Researcher: The target is a bacterial metallopeptidase family protein: MRTPFEKVLRQAIDDLPGMFREALRNVAIVVENRPPDWLLEELGIPPGETLYGFYHGIPLPERSVLDSGNLPDKISVYRGPLEGDFRDPGELARQIRTTLLHEIGHYFGMDEEDLSRLGYE

The starting binder is a nanobody, numbered sequentially along its chain: EVQLVESGGGLVQPGRSLTLSCAASGFIYEYDPFGWYRQAPGKQRELVAAIRGSNTLYADSVKGRFTISRDNAKNSIYLQMNSLRPEDTALYYCARLINPGYKLEKVWGQGTQVTVSS

Modelled complex:
Amino acid sequence: MRTPFEKVLRQAIDDLPGMFREALRNVAIVVENRPPDWLLEELGIPPGETLYGFYHGIPLPERSVLDSGNLPDKISVYRGPLEGDFRDPGELARQIRTTLLHEIGHYFGMDEEDLSRLGYE
Amino acid sequence: EVQLVESGGGLVQPGRSLTLSCAASGFIYEYDPFGWYRQAPGKQRELVAAIRGSNTLYADSVKGRFTISRDNAKNSIYLQMNSLRPEDTALYYCARLINPGYKLEKVWGQGTQVTVSS
Repeated sequence: MRTPFEKVLRQAIDDLPGMFREALRNVAIVVENRPPDWLLEELGIPPGETLYGFYHGIPLPERSVLDSGNLPDKISVYRGPLEGDFRDPGELARQIRTTLLHEIGHYFGMDEEDLSRLGYE
Repeated sequence: EVQLVESGGGLVQPGRSLTLSCAASGFIYEYDPFGWYRQAPGKQRELVAAIRGSNTLYADSVKGRFTISRDNAKNSIYLQMNSLRPEDTALYYCARLINPGYKLEKVWGQGTQVTVSS
């Protein structure tokens, strides 16, 4: 019946293209209930909209001595918005996959055209 | 105002190596993302390799053969291409994503031709 969110997340990761799965080897994926308000404000996300995931790299304008390059990068996956918008487990897995592709791709400077050429929406 | 100039292309035999260089005008930060892309005749442009900080990403078709790197002192990004194959023949472009304010814009170089043929 209901697939635990983490099981659907694992399926989505397994369905990623090899290059993106390899990029995740040095990245922690953290499941969180919802995006924090400070992040929504920083990204300029209007009230009533939401965020499905976010790649926490060290942003250049906010880099400090305390932000070590030795810390693993992190992608947050926000289960609340995802489960709220995608009730079918197959659709949820596809949206998590799309979210991970976009976050990794954008982190490396890929735009939507680049991502679509790799067969991702 | 940032401009990118690629160099290092040429005609080589299969199995040989080339190093491409991408010189950036203007200031670049260590964590600016850069990528090498290529476009073969009649095909769409595709990502070859990308770098941001110490993190790299490679297309499956080049992994193990190509290595992207950056030299912040020289304001340059490199693509070391080993074990070249005829299917690597393409016009190679350097690109970066810039964020002037909240507008994300991709900046491309003019390209350097790599031809691999016996």

Modeller: All structures and binding effects here are predictions, not measurements.

Researcher: The first variant has D32->I in CDR1, with A50->I and R52->V in CDR2. D32 has no lasting contact, A50 rests on target F108, and R52 lies against target Y107 and hydrogen-bonds to its backbone. How's binding affected?

Modeller: Negatively, by prediction, so the starting design stays. No reliable binding position emerges. Valine can't match arginine's reach, and isoleucine may crowd target F108.

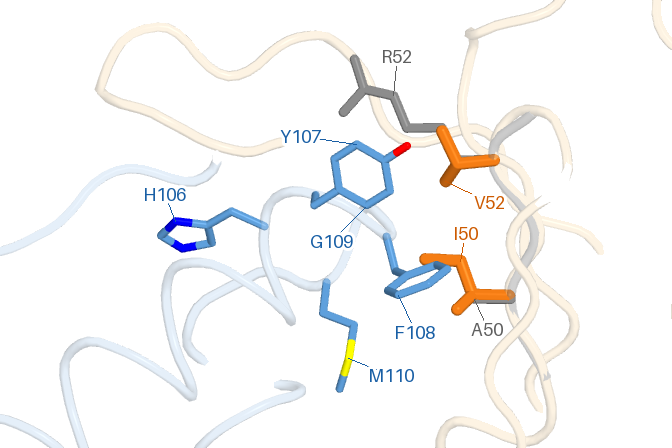
R52->V and A50->I laid onto the earlier pose near target Y107 and F108, with old side chains gray, new ones orange and target residues blue. In every panel, a dashed line is a polar contact in that particular model; some don't hold up in repeat predictions, and the text doesn't count them.

Researcher: Take I51->T in CDR2 and L104->F in CDR3. I51 grazes target F108, while L104 makes no consistent contact. Is this variant a tighter or looser binder?

Modeller: Tighter, as modelled, and it becomes the best design so far. T51 still only grazes target F108 and F104 finds no steady partner, so their contacts don't explain the gain.

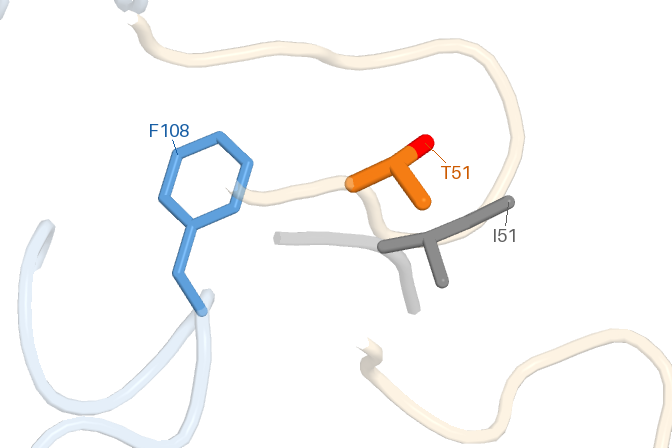
I51->T beside target F108.

Researcher: What do Y31->R and P33->S in CDR1, plus G101->F in CDR3, do to affinity? Of the old residues, only P33 engages the target, at F108.

Modeller: They reduce predicted affinity and are dropped. The binder's placement is uncertain. Losing proline's rigidity might matter in this combination, but no swap can be singled out.

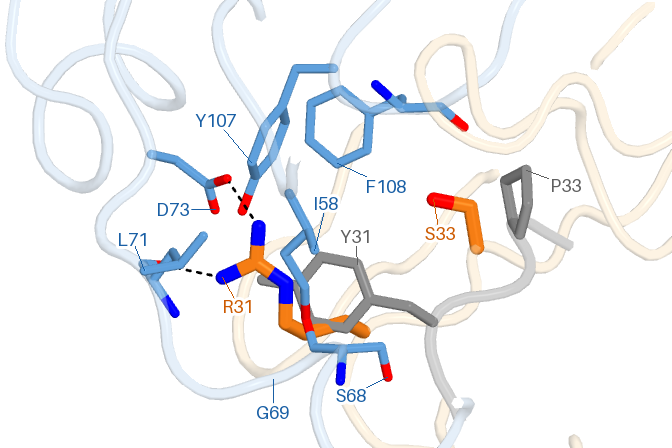
Y31->R and P33->S near target D73, Y107 and F108.

Researcher: Suppose P33->S comes with T51->I and G53->A in CDR2. P33 leans on target F108, T51 brushes it, and G53 has no regular contact. Weaker or stronger?

Modeller: Weaker in the prediction, with no dependable pose. This undoes one swap from the earlier gain, and alanine may restrict a turn that glycine allows.

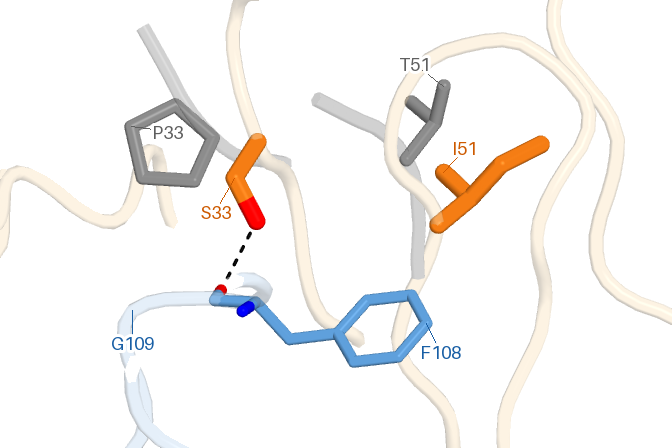
P33->S and T51->I beside target F108 and G109.

Researcher: Next are R52->V, N55->V and Y102->V. In the best design so far, R52 touches target I58 and hydrogen-bonds with Y107. N55, also in CDR2, bonds to target N26 and Y107, and CDR3's Y102 meets target L60. How well does this variant bind?

Modeller: Probably far less well, and the prediction can't place it securely. Valine side chains form no hydrogen bonds, so CDR2's polar attachments are likely lost.

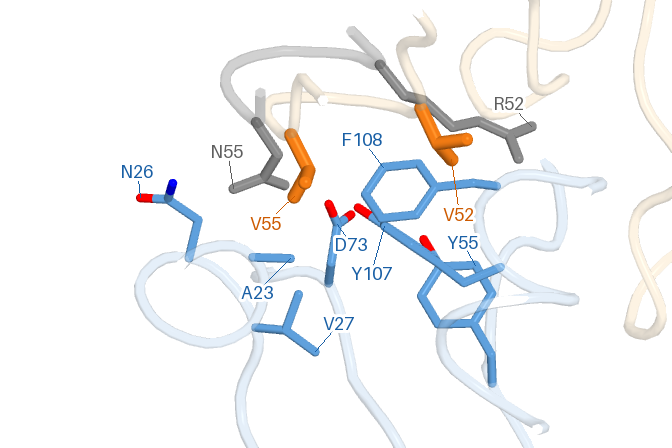
N55->V and R52->V near target N26, D73 and Y107.

Researcher: How's binding affected by Y29->N, N55->A and Y102->G? Y29 in CDR1 covers target L60 and P61, Y102 shares that L60, and N55 bonds to target N26 and Y107.

Modeller: Negatively, as computed. The binder shifts, N29 and G102 hold nothing steadily, and A55 keeps only a contact with target F108. Losing both aromatic rings and the hydrogen bonds plausibly accounts for it.

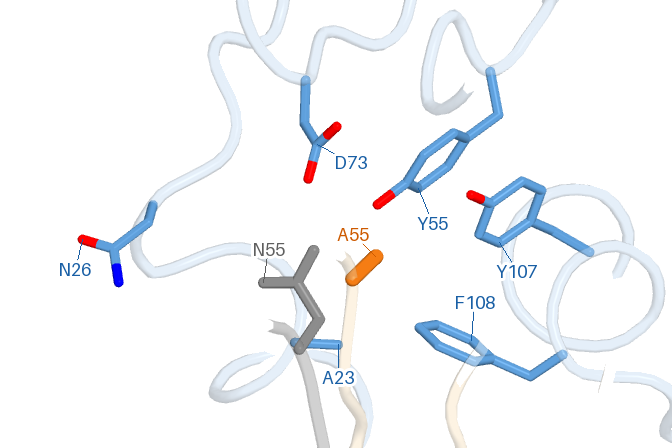
N55->A near target N26, Y107 and F108.

Researcher: Y29->N with N55->V keeps Y102, but again alters the partners of target L60, P61, N26 and Y107. Tighter or looser than the best design so far?

Modeller: Much looser, by prediction, with no trustworthy pose. Branched valine may fit position 55 less well than alanine, though these variants also differ at 102.

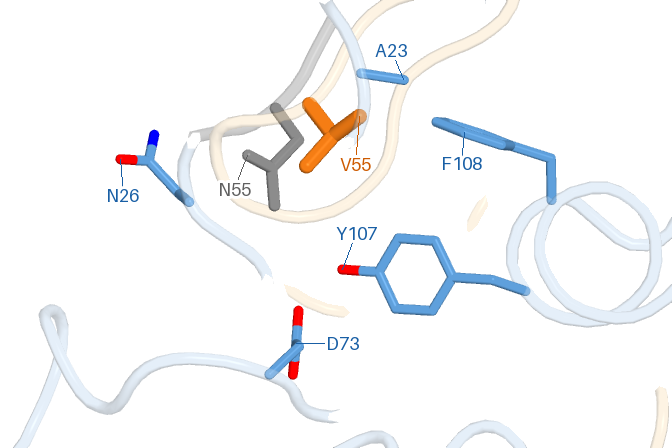
N55->V beside target A23, N26 and Y107.

Researcher: Consider R52->F, N55->D, L57->D and G101->T. R52 and N55 hold target Y107, CDR2's L57 nestles among target M19, F20, F108 and M110, and G101 has no stable partner. What happens to affinity?

Modeller: Predicted affinity falls sharply, and the placement is unresolved. Burying aspartate's charge in that greasy patch is probably costly, on top of disturbing the bonds to target Y107.

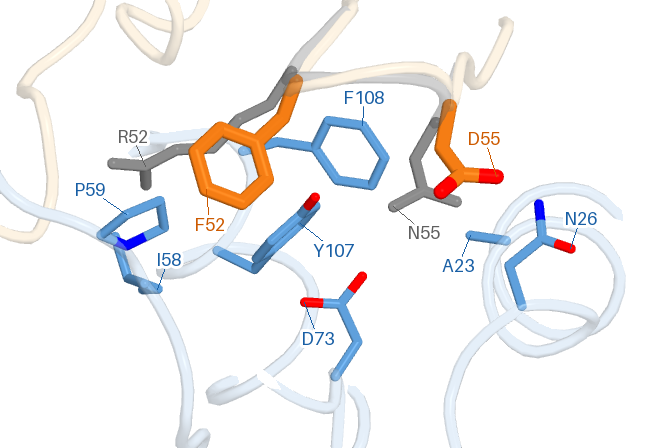
R52->F and N55->D laid onto the earlier pose near target N26, D73 and Y107.

Researcher: Weaker or stronger with E30->M, Y31->W and A50->L? Neither CDR1 residue has a lasting contact, while A50 sits against target F108.

Modeller: Much weaker, as modelled, without a convincing pose. Leucine may be too big where alanine fits, as isoleucine may be, although the bulky tryptophan could contribute.

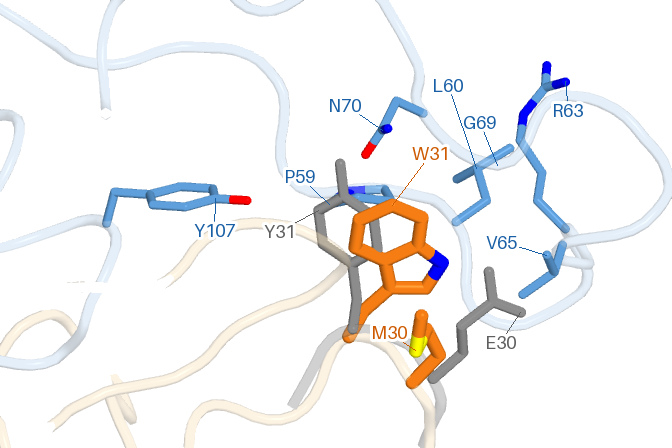
Y31->W and E30->M near target P59, L60 and R63.

Researcher: P33->V and N55->V replace two residues touching target F108, with N55 also bonding to target N26 and Y107. How well does the binder do afterwards?

Modeller: It's expected to bind far less well, and no clear arrangement emerges. Every variant with V55 fares very poorly, suggesting that asparagine's amide matters, though that swap never comes alone.

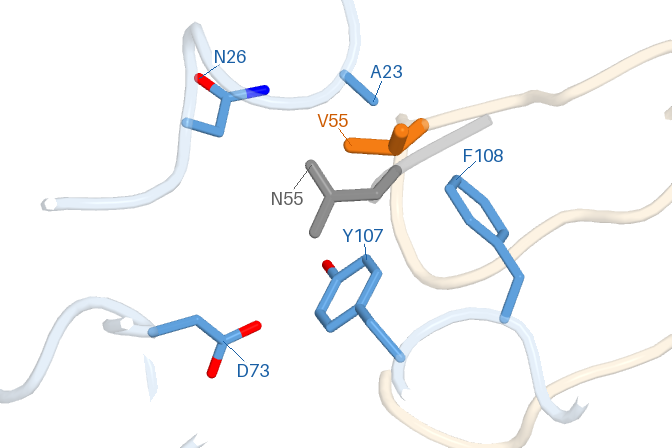
N55->V near target N26, Y107 and F108.

Researcher: How's binding affected by A50->D, A59->W and P100->F? A50 contacts target F108, A59 in CDR2 skims target M19, and P100 in CDR3 just reaches target H106.

Modeller: Very negatively, in the prediction. The pose is too uncertain to read, but a charge beside target F108 and large rings replacing small residues could all interfere.

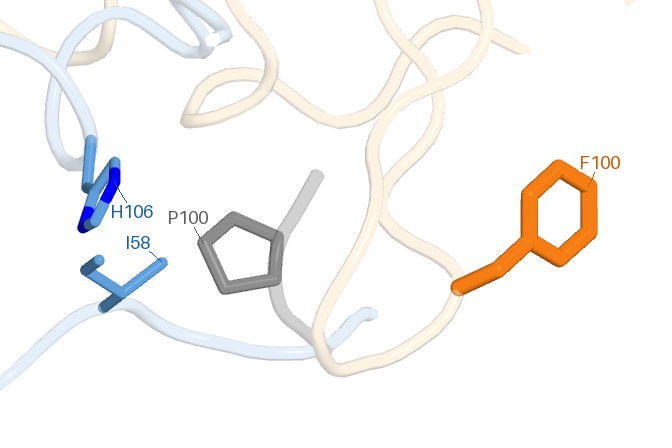
P100->F laid onto the earlier pose near target I58 and H106.

Researcher: Now T56->A and G101->F. T56 in CDR2 lightly touches target F108, and G101 has no regular partner. Tighter or looser?

Modeller: Neither; predicted affinity about matches the best design so far, which stays. A56 still brushes target F108. F101 now lies against target I58, apparently for little net benefit.

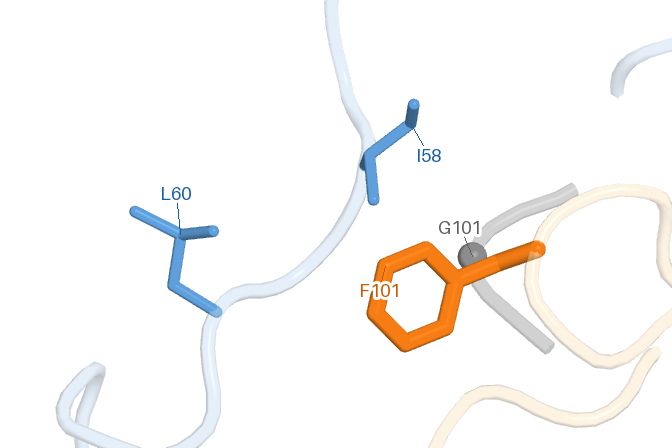
G101->F beside target I58 and L60.

Researcher: What do Y29->I, E30->N, R52->I and L57->Y do to affinity? Y29 meets target L60 and P61, E30 has no steady contact, R52 holds target I58 and Y107, and L57 fills the patch around target M19.

Modeller: They greatly reduce it, as computed, leaving no reliable pose. Isoleucine lacks arginine's polar tip, and tyrosine may overfill leucine's space.

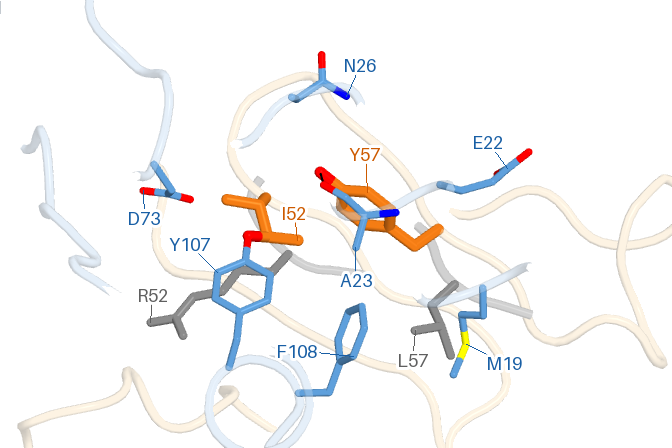
L57->Y and R52->I near target M19, Y107 and F108.

Researcher: Weaker or stronger with Y31->L, R52->E and K106->H? Y31 lacks a consistent partner, R52 bonds with target Y107, and K106 in CDR3 forms salt bridges with target D111 and D114.

Modeller: Much weaker, by prediction, and the binder's position is unclear. Removing positive charges and adding a negative one probably suits this acidic surface poorly.

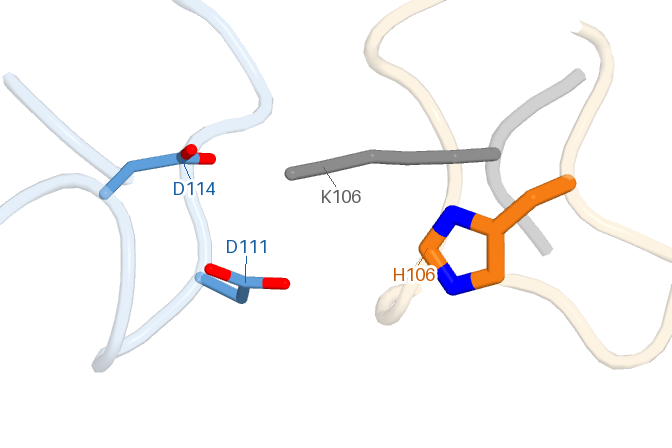
K106->H laid onto the earlier pose beside target D111 and D114.

Researcher: Take T56->A, P100->D and G101->F. T56 and P100 only graze target F108 and H106 respectively, and G101 holds nothing steadily. How well does this variant bind?

Modeller: Far better, the prediction suggests, making it the best design so far. The pose shifts: F101 rests on target F54, and A56 brushes target M19. R52 gains a hydrogen bond to target Y55 and a salt bridge with target D73. N55 meets target A23 but loses its bond to Y107, and A50 leaves target F108.

Since T56->A and G101->F together change little, P100->D makes the difference in this background. D100 has no lasting contact itself, so replacing proline may let CDR3 settle into a better fit.

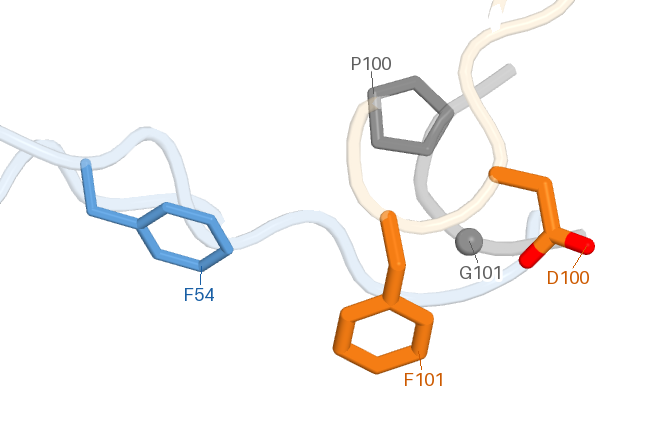
G101->F and P100->D near target F54, with the old binder laid onto the new pose.

Researcher: From there, how's binding affected by Y31->R, P33->S, S54->D and K103->R? Y31 now touches target L60, and P33 target F108. S54 in CDR2 and K103 in CDR3 have no stable contacts.

Modeller: Positively, as modelled, so this becomes the best design so far. R31 lies along target R63 and forms a salt bridge with target D73. S33 stays against target F108 and hydrogen-bonds to its backbone, while D54 bonds to target N26. R103 finds no partner, and binder K63 loses a bond to target Y120.

The new polar contacts likely outweigh that loss. R31 and S33 also occur in earlier losing variants, so their value may depend on the shifted pose or the accompanying swaps.

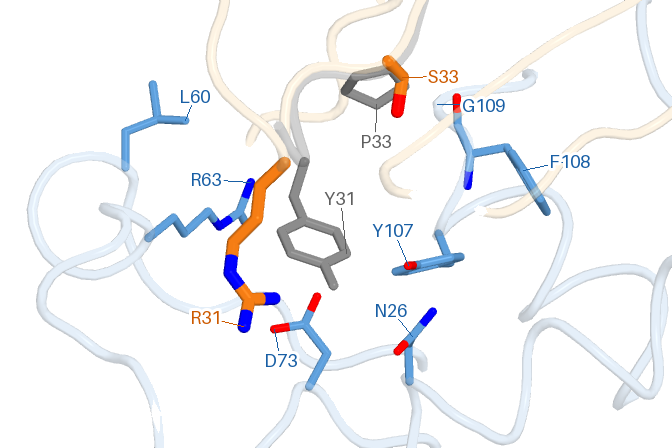
Y31->R and P33->S near target R63, D73 and F108.

Researcher: Consider R31->D, I98->T, F101->R and K106->H. R31 pairs with target D73, and CDR3's I98 skims target G109. F101 now sits among target L39, E42, L43 and F54, while K106 pairs with target D111 and D114. Tighter or looser?

Modeller: Far looser, by prediction, so the swaps are dropped. D31 merely brushes target I58, T98 still skims target G109, R101 has no firm contact, and H106 only grazes target G109, D111 and D114. N55 gains contact with target Y107, but binder D54, N99 and Y102 lose hydrogen bonds. Losing salt bridges and an aromatic anchor together is the likely cause.

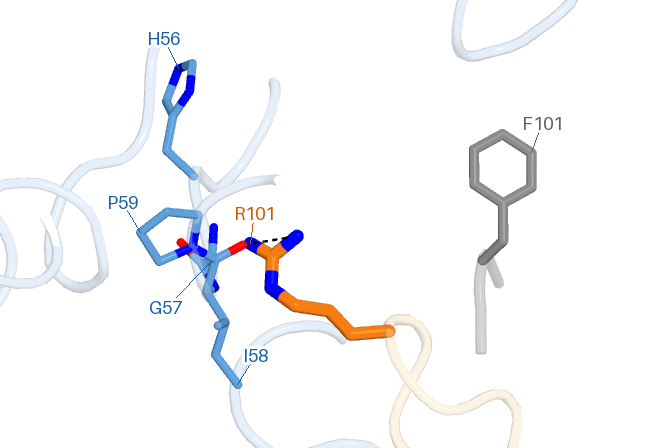
F101->R near target H56, G57, I58 and P59, with the old binder laid onto the new pose.

Researcher: Which design is best overall?

Modeller: The one carrying Y31->R, P33->S, I51->T, S54->D, T56->A, P100->D, G101->F, K103->R and L104->F. It's predicted to bind far better than the start, with moderate confidence in its interface: EVQLVESGGGLVQPGRSLTLSCAASGFIYERDSFGWYRQAPGKQRELVAATRGDNALYADSVKGRFTISRDNAKNSIYLQMNSLRPEDTALYYCARLINDFYRFEKVWGQGTQVTVSS

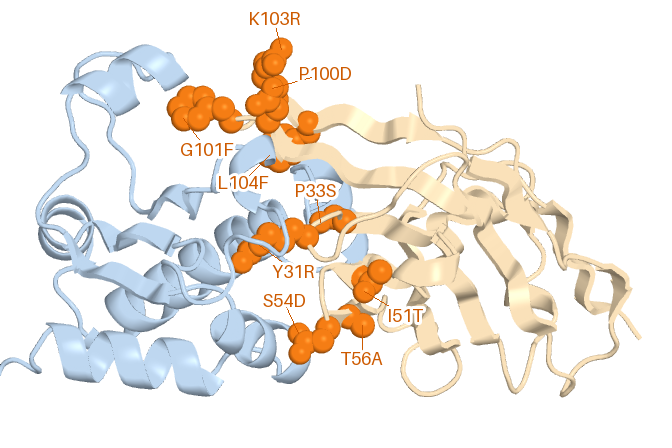
The final complex, with the target pale blue, the binder pale orange and side chains that differ from the start as orange spheres.

Researcher: What does this target want from a binder?

Modeller: The predictions favor hydrophobic anchors: binder L57 against target M19, F20, F108 and M110, and F101 against target L39, L43 and F54. In the final pose, aromatic Y102 and F104 both rest on target H106.

They also favor positive charges facing the target's acids, with R31 and R52 at target D73, and K106 at target D111 and D114. Small polar residues supply hydrogen bonds, S33 to target F108's backbone and D54 and N55 to target N26, while framework Y37 and Q44 bond to target D114 and R117. Aspartate is preferred to proline at 100, at least alongside A56 and F101.

Avoid bulk or charge at binder position 50, replacing R52, N55, L57 or K106, and trading F101 for arginine. Those warnings come from combined swaps, so each is an inference about what the predictions disfavor.